Researcher: The target is a DUF1722 domain-containing protein from Enterobacterales, possibly just one domain of it: MAQNNQMKQSVEYCHARDELDALCTAGITRGQLMAFHSRYKLVLLAHSQPEYRAIGPFIASMDKWSSLIEFTAEYRQRLLQLLSHSPTVANHTNVLMHMQGYFRPYLTSTQRQALAQLIDQYRLGELPLSAPIAQITAYMIEFPNDYLASQHYFTFYSDQG

The starting design is a 74-residue minibinder: MRRLSPRFERALRRFERALRRLARVAPGYSDALADSLVEAARRRGVSEEEVIEYLARRGGPYLRRYARRRARRR

Here is the predicted structure of the unmutated complex.
Amino acid sequence: MAQNNQMKQSVEYCHARDELDALCTAGITRGQLMAFHSRYKLVLLAHSQPEYRAIGPFIASMDKWSSLIEFTAEYRQRLLQLLSHSPTVANHTNVLMHMQGYFRPYLTSTQRQALAQLIDQYRLGELPLSAPIAQITAYMIEFPNDYLASQHYFTFYSDQG
Amino acid sequence: MRRLSPRFERALRRFERALRRLARVAPGYSDALADSLVEAARRRGVSEEEVIEYLARRGGPYLRRYARRRARRR
């Protein structure tokens, strides 16, 4: 049977699968699919950078498809394949660096350097993931960002470490 | 103290979840990050007393305890 195929799926995988399937059962719209993808982008990057880079142009091609149902079925396949990868320290470090970039216009040089050091301490195993996440969420409070606020990344990883 | 936006409240809850986890392994560091949030609010013209009072009323368990500790240092 398929579920005896040697791999248990992550919480992220199951959460994304179930949310997308619920939207599809209710009659998914293009806007709902775009918003769904947006909420998962940093989670996807944490699981696979190459597949994350490929799925963006795929999503951008949605308007060229005549059937949203067929497009969404293909998107679902790509999404779940991507989420079958396990996140790594290197992948999380890359995500943290991406998030740091959103704050660049608002932070002093000293603040940027301190955040970079915190991310590097995580990369080197000196601090848990929760340390750079705490600093980033503090900056999200001070410098609100709608995209970051929407991310399920914080749903799954705020209390890891 | 006045309620802030749902967006701010969500960000505060995410911040507290990370701090609570960090406090299990590095409690002095988690308090230092909470201190930096209070200082950030001061830079935006919100008094320390207002921030501490807000955290005591609207924070989760960790931030409420932090706020009580901060208030006692006066």

Where do they meet?

Modeller: The binder's first two helices lie against a largely helical surface running from the target's Leu118 to Gly161. Every residue we name above 100 is the target's, and the rest are the binder's. All structures and binding effects here come from computation, not measurement.

Researcher: Phe15 in helix 1 rests on Ala134, Thr137, Ala138 and Ile141, while Leu33 in helix 2 grazes Ala131, Ala134 and Gln135. How do you rate Phe15Trp with Leu33Ala?

Modeller: Very harmful, most likely. The mutant has no reliable predicted placement. Tryptophan may be too bulky, or alanine may leave a gap between the helices.

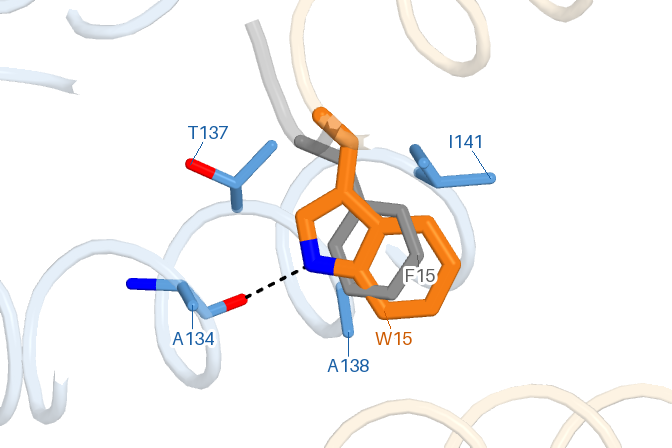
Phe15Trp beside Ala134, Thr137, Ala138 and Ile141, with the old side chain gray, the new one orange and target residues blue. The close-ups each come from a single predicted structure, whose polar contacts are dashed; the discussion ignores those that don't recur across predictions.

Researcher: Ala40 touches Glu142, and Arg43 forms a salt bridge with it. Which way does Ala40Thr with Arg43Lys push binding?

Modeller: Downward, in the prediction, and the docking is uncertain. Lysine keeps the charge but may bridge less well, or branched threonine may crowd Glu142.

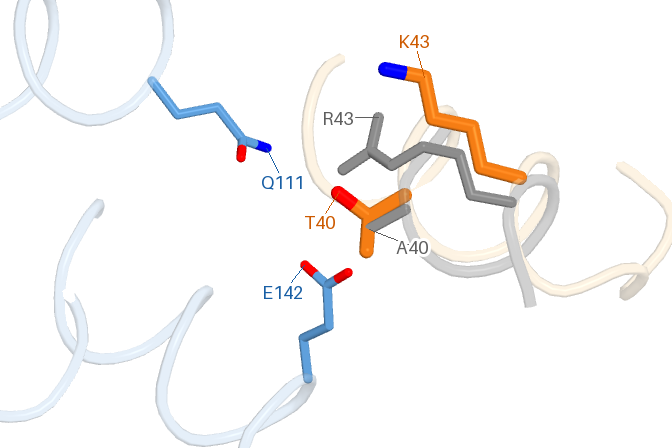
Ala40Thr and Arg43Lys with Gln111 and Glu142.

Researcher: Arg17 hydrogen-bonds to the Thr155 backbone and touches Ser158. Is Arg17Val, with Phe15Tyr on the patch around Ala138, likely to make the binder stickier?

Modeller: No, likely far less sticky, with no dependable pose. Valine cannot supply that hydrogen bond, and tyrosine may bury a hydroxyl without a partner.

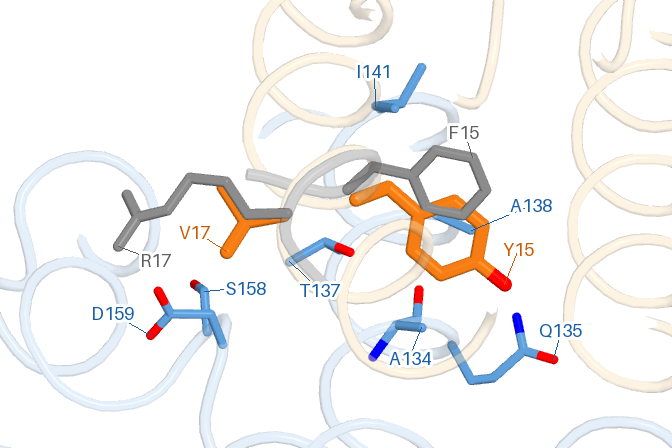
Phe15Tyr and Arg17Val laid onto the earlier design's pose, near Ala134, Thr137, Ala138, Ile141 and Ser158.

Researcher: Leu37 in helix 2 leans on Ile141. True or false: the Leu37Phe mutant and the running best bind about equally?

Modeller: False; it is predicted to bind far worse, and its position is unresolved. A rigid ring probably doesn't fit where several binder side chains converge on Ile141.

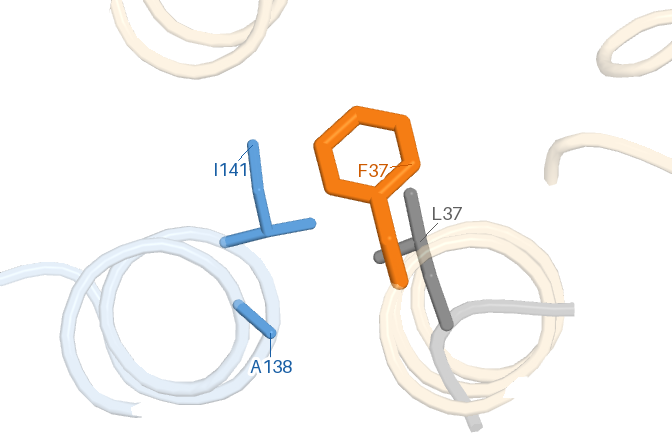
Leu37Phe next to Ala138 and Ile141.

Researcher: Arg7 in helix 1 lies against Pro144 and makes a salt bridge with Asp146. Your rating of Arg7Phe?

Modeller: Harmful, most likely, with no convincing complex. An aromatic ring may be a poor match for this polar edge of the site.

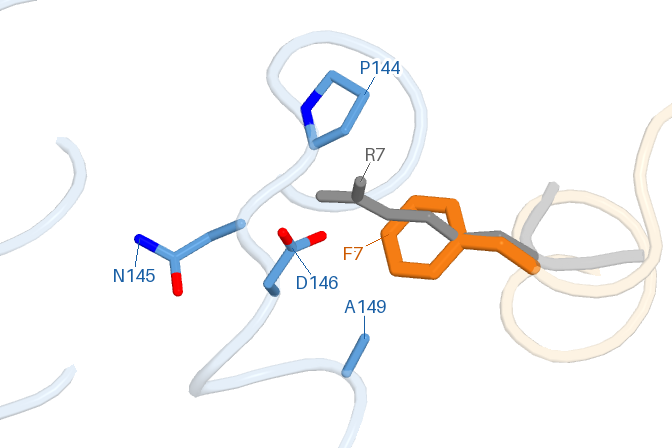
Arg7Phe near Pro144, Asn145, Asp146 and Ala149.

Researcher: Take Phe15, on its mostly nonpolar patch, and Arg43, paired with Glu142. In which direction does Phe15Thr with Arg43Glu move binding?

Modeller: Sharply downward, by prediction, and no clear pose emerges. Glutamate could repel Glu142, and threonine covers less surface, but their effects can't be separated here.

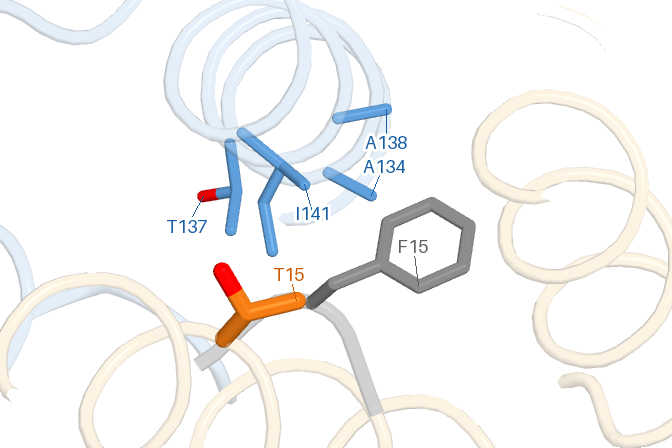
Phe15Thr facing Ala134, Thr137, Ala138 and Ile141.

Researcher: Does Arg43Tyr alone, replacing that partner of Glu142, make the binder stickier?

Modeller: No, likely much less sticky, and it can't be placed with confidence. As a lone change, it suggests that arginine's positive charge and reach matter here.

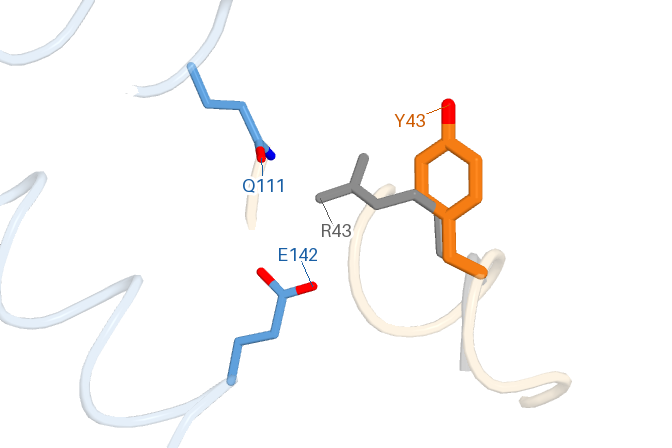
Arg43Tyr laid onto the earlier design's pose, with Gln111 and Glu142.

Researcher: Arg7Glu reverses the charge that pairs with Asp146, beside Pro144. I claim it binds about as well as the running best. True or false?

Modeller: False; it is predicted to bind better and becomes the running best. Glu7 has no lasting target contact, so the contacts don't explain the gain. Perhaps it steadies an arginine-rich helix.

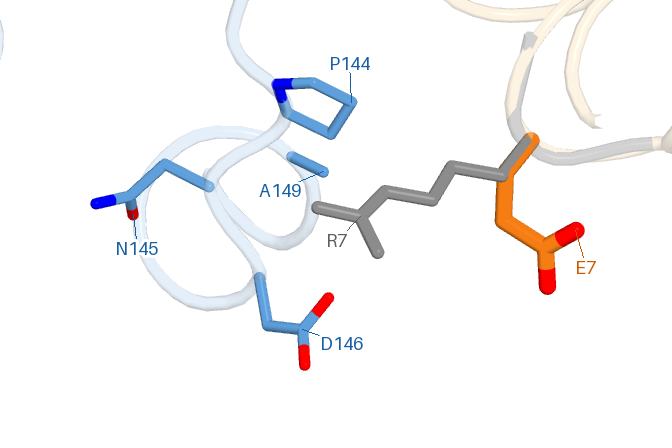
Arg7Glu near Pro144, Asn145, Asp146 and Ala149.

Researcher: Arg14 hydrogen-bonds to the backbones of Ala149 and Gln151 and lies on Phe154. Arg17 bonds to Thr155, touches Ser158 and now pairs with Asp159. Rate Arg14Asn with Arg17Tyr.

Modeller: Most likely harmful, and the binding arrangement is unclear. Short, polar asparagine may cover Phe154 poorly, while tyrosine cannot form the salt bridge.

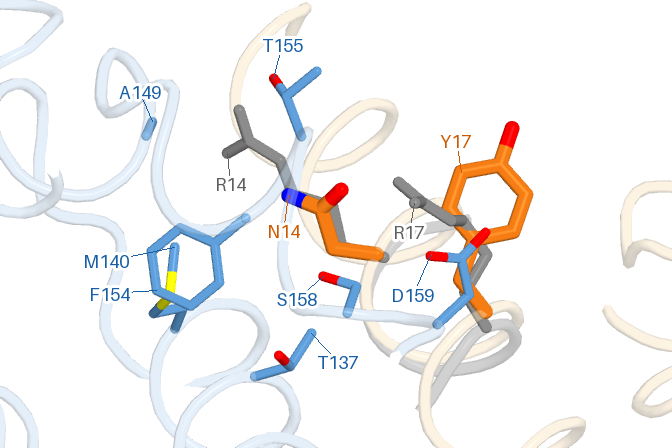
Arg14Asn and Arg17Tyr with Ala149, Phe154, Thr155, Ser158 and Asp159.

Researcher: Ala11 only brushes Ile141, and Arg14 has its backbone bonds and Phe154 contact. Where does Ala11Leu with Arg14Leu send binding?

Modeller: Strongly upward, as modelled, so both are carried forward. Leu11 reaches Met140 and Ile141, and Leu14 keeps Phe154 without the hydrogen bonds. Elsewhere, Ser36 gains a hydrogen bond to Gln135, and Phe15 slips off Ile141. Burying nonpolar surface probably outweighs the lost bonds, though neither leucine can be credited alone.

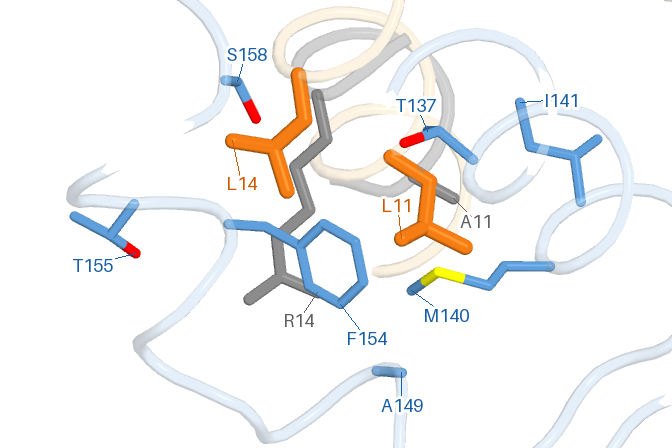
Ala11Leu and Arg14Leu against Met140, Ile141, Ala149 and Phe154.

Researcher: Phe8 sits on Ile141, and Val25 on Pro128. Would Phe8Leu with Val25Ile be stickier?

Modeller: No, likely less sticky. Both keep their partners, but Phe15 loses Thr137 and Ala138 while Leu12 and Leu37 pick up contacts. The altered shapes may shift the helices into a poorer fit.

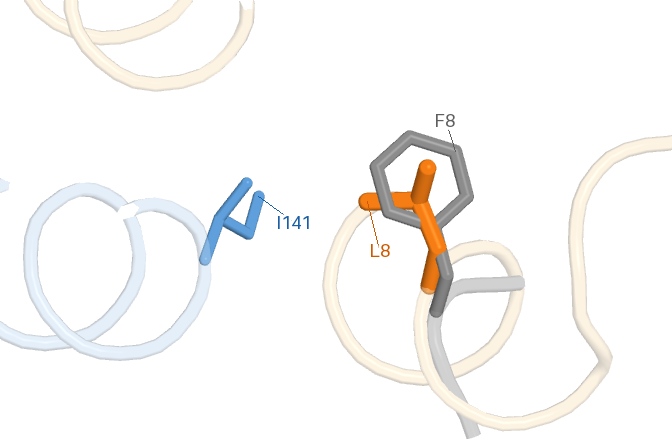
Phe8Leu beside Ile141.

Researcher: Leu11 covers Met140 and Ile141; Phe15 covers Ala134, Thr137 and Ala138. Claim: Leu11Phe with Phe15Leu binds about like the running best. Is that true?

Modeller: False; predicted binding is far worse. Phe11 adds Thr137 and Ala149, while Leu15 loses Ala138. The relocated ring may crowd the interface, so touching more residues need not mean fitting better.

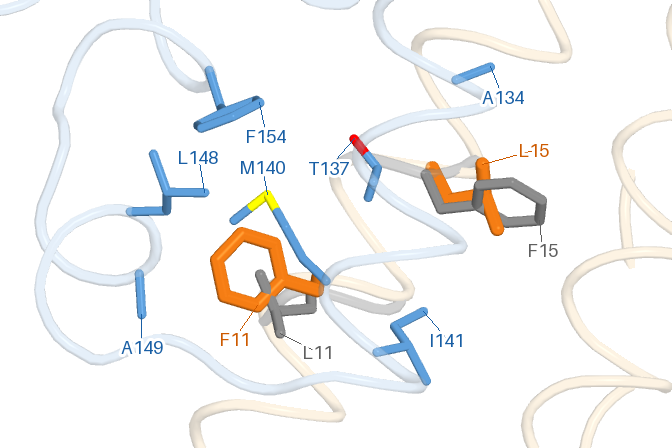
Leu11Phe and Phe15Leu among Ala134, Thr137, Met140, Ile141 and Ala149.

Researcher: How would you rate Leu37Met, at helix 2's contact with Ile141?

Modeller: Harmful, most likely. Methionine only skims Ile141. Given the phenylalanine result too, leucine's compact, branched shape seems to matter more than hydrophobicity alone.

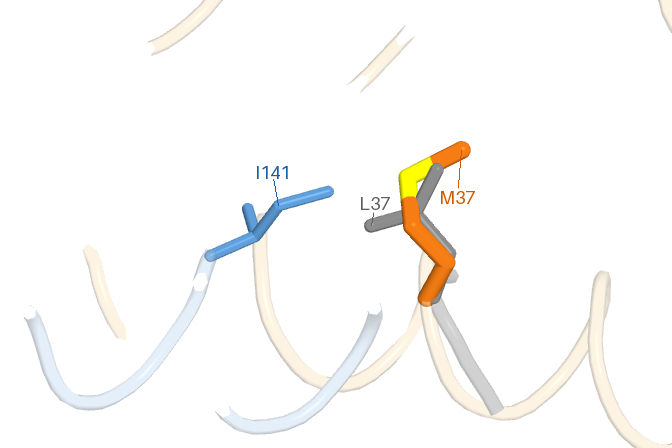
Leu37Met beside Ile141.

Researcher: In the running best, Glu7 touches Ala149 near the like-charged Asp146, and Leu11 lies on Met140 and Ile141. Which way does Glu7Ala with Leu11Gln push binding?

Modeller: Far downward, by computation. Ala7 makes no stable contact, Gln11 keeps both partners, and Ser36 loses its bond to Gln135. A polar amide on a greasy patch is a plausible cost, though losing Glu7 may contribute.

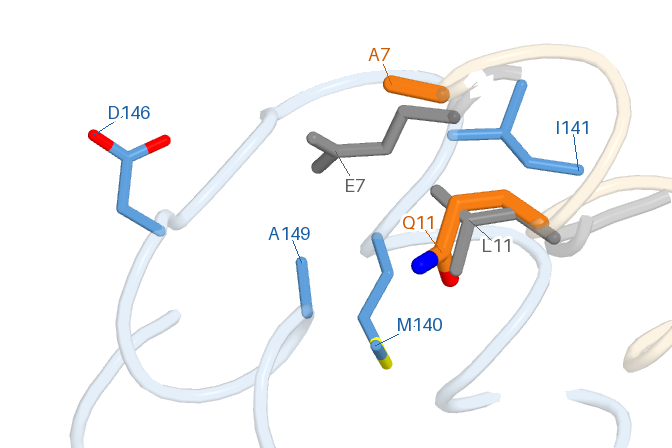
Glu7Ala and Leu11Gln with Met140, Ile141, Asp146 and Ala149.

Researcher: Phe15 contacts Ala134, Thr137 and Ala138, and Leu33 now rests on Ala131, Ala134 and Gln135. Is Phe15Thr with Leu33Val likely to be stickier?

Modeller: No, likely about unchanged, and the running best stays. Thr15 hydrogen-bonds to Thr137, Val33 keeps Ala134 and Gln135, and Leu19 gains Ala134, perhaps offsetting lost packing. So the ring is dispensable in this setting. The earlier Phe15Thr loss may reflect Arg43Glu or the different background.

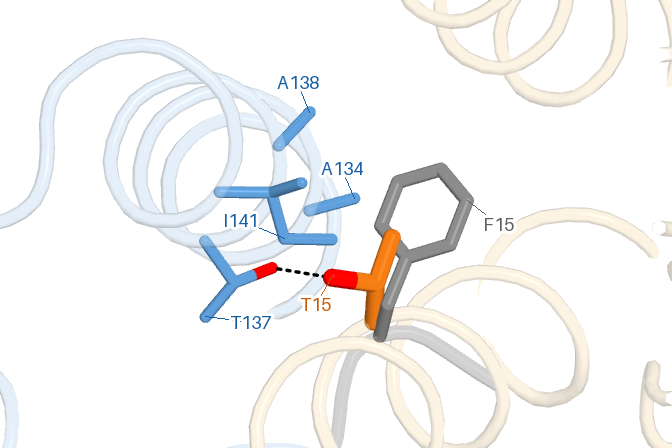
Phe15Thr with Ala134, Thr137, Ala138 and Ile141.

Researcher: In helix 2, Tyr29 touches Leu127, and Leu33 spans Ala131, Ala134 and Gln135. True or false: Tyr29Ile with Leu33Ile binds about as well as the running best?

Modeller: False; it is expected to bind better, and both changes are kept. Ile29 holds Leu127, and Ile33 holds Ala134 and Gln135. Phe15 regains Ile141, Arg21 reaches Gly161, and Leu22 gains a backbone hydrogen bond to Ser130. Together, the compact side chains may let helix 1 settle more snugly.

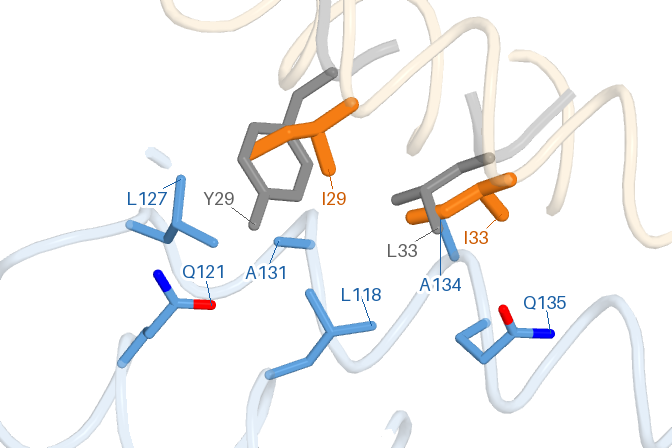
Tyr29Ile and Leu33Ile near Leu127, Ala131, Ala134 and Gln135.

Researcher: Neither Ala34 in helix 2 nor Tyr66 in helix 4 has a steady target contact. Rate Ala34Val with Tyr66Trp.

Modeller: Neutral, most likely, so neither is kept. Both remain off the interface, which probably explains it, although Arg10 gains a bond to Thr155 and Arg17 touches Ser158.

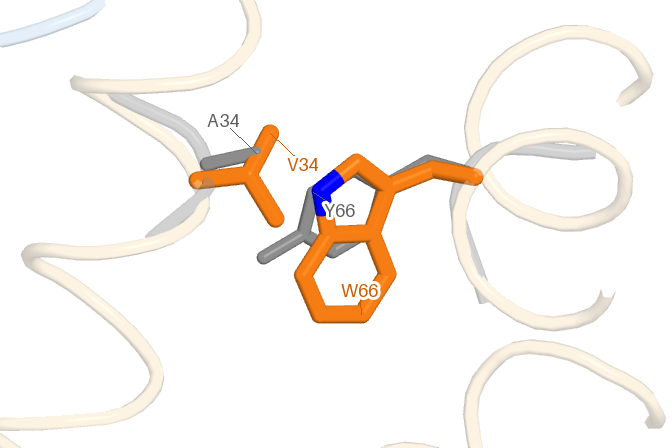
Ala34Val and Tyr66Trp, with no target residue close enough to draw.

Researcher: Which design is best overall?

Modeller: The one carrying Arg7Glu, Ala11Leu, Arg14Leu, Tyr29Ile and Leu33Ile. It has a confidently modelled interface and is predicted to bind far better than the start: MRRLSPEFERLLRLFERALRRLARVAPGISDAIADSLVEAARRRGVSEEEVIEYLARRGGPYLRRYARRRARRR

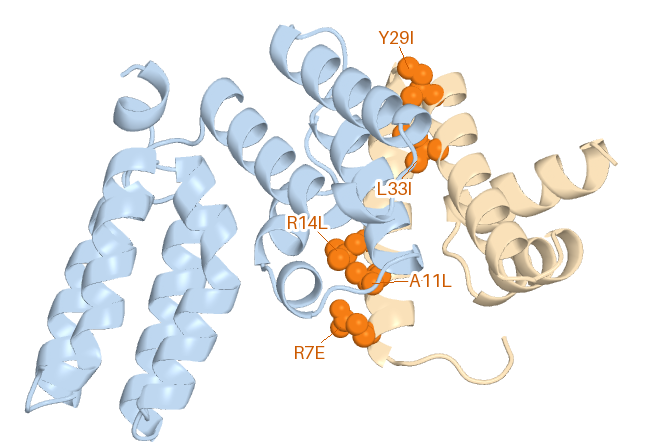
The whole final complex, with the target pale blue, the binder pale orange and side chains that differ from the start as orange spheres.

Researcher: What does this target want from a binder?

Modeller: The predictions favor a closely fitted nonpolar core. Phe8, Leu11, Phe15 and Leu37 surround Ile141, Leu11 also covers Met140, and Leu14 lies on Phe154. Leu22 and Val25 meet Pro128, while isoleucines at 29 and 33 suit Leu127 and Ala134. Around that core, they favor Arg43 opposite Glu142 and Arg17 opposite Asp159, with glutamate at 7 despite the nearby Asp146.

They argue against replacing Leu37 or Arg43, or putting phenylalanine at 7. On the weaker evidence of paired changes, they also disfavor a polar or aromatic residue at 11, replacing Arg17, and anything larger than phenylalanine at 15, where threonine can be tolerated.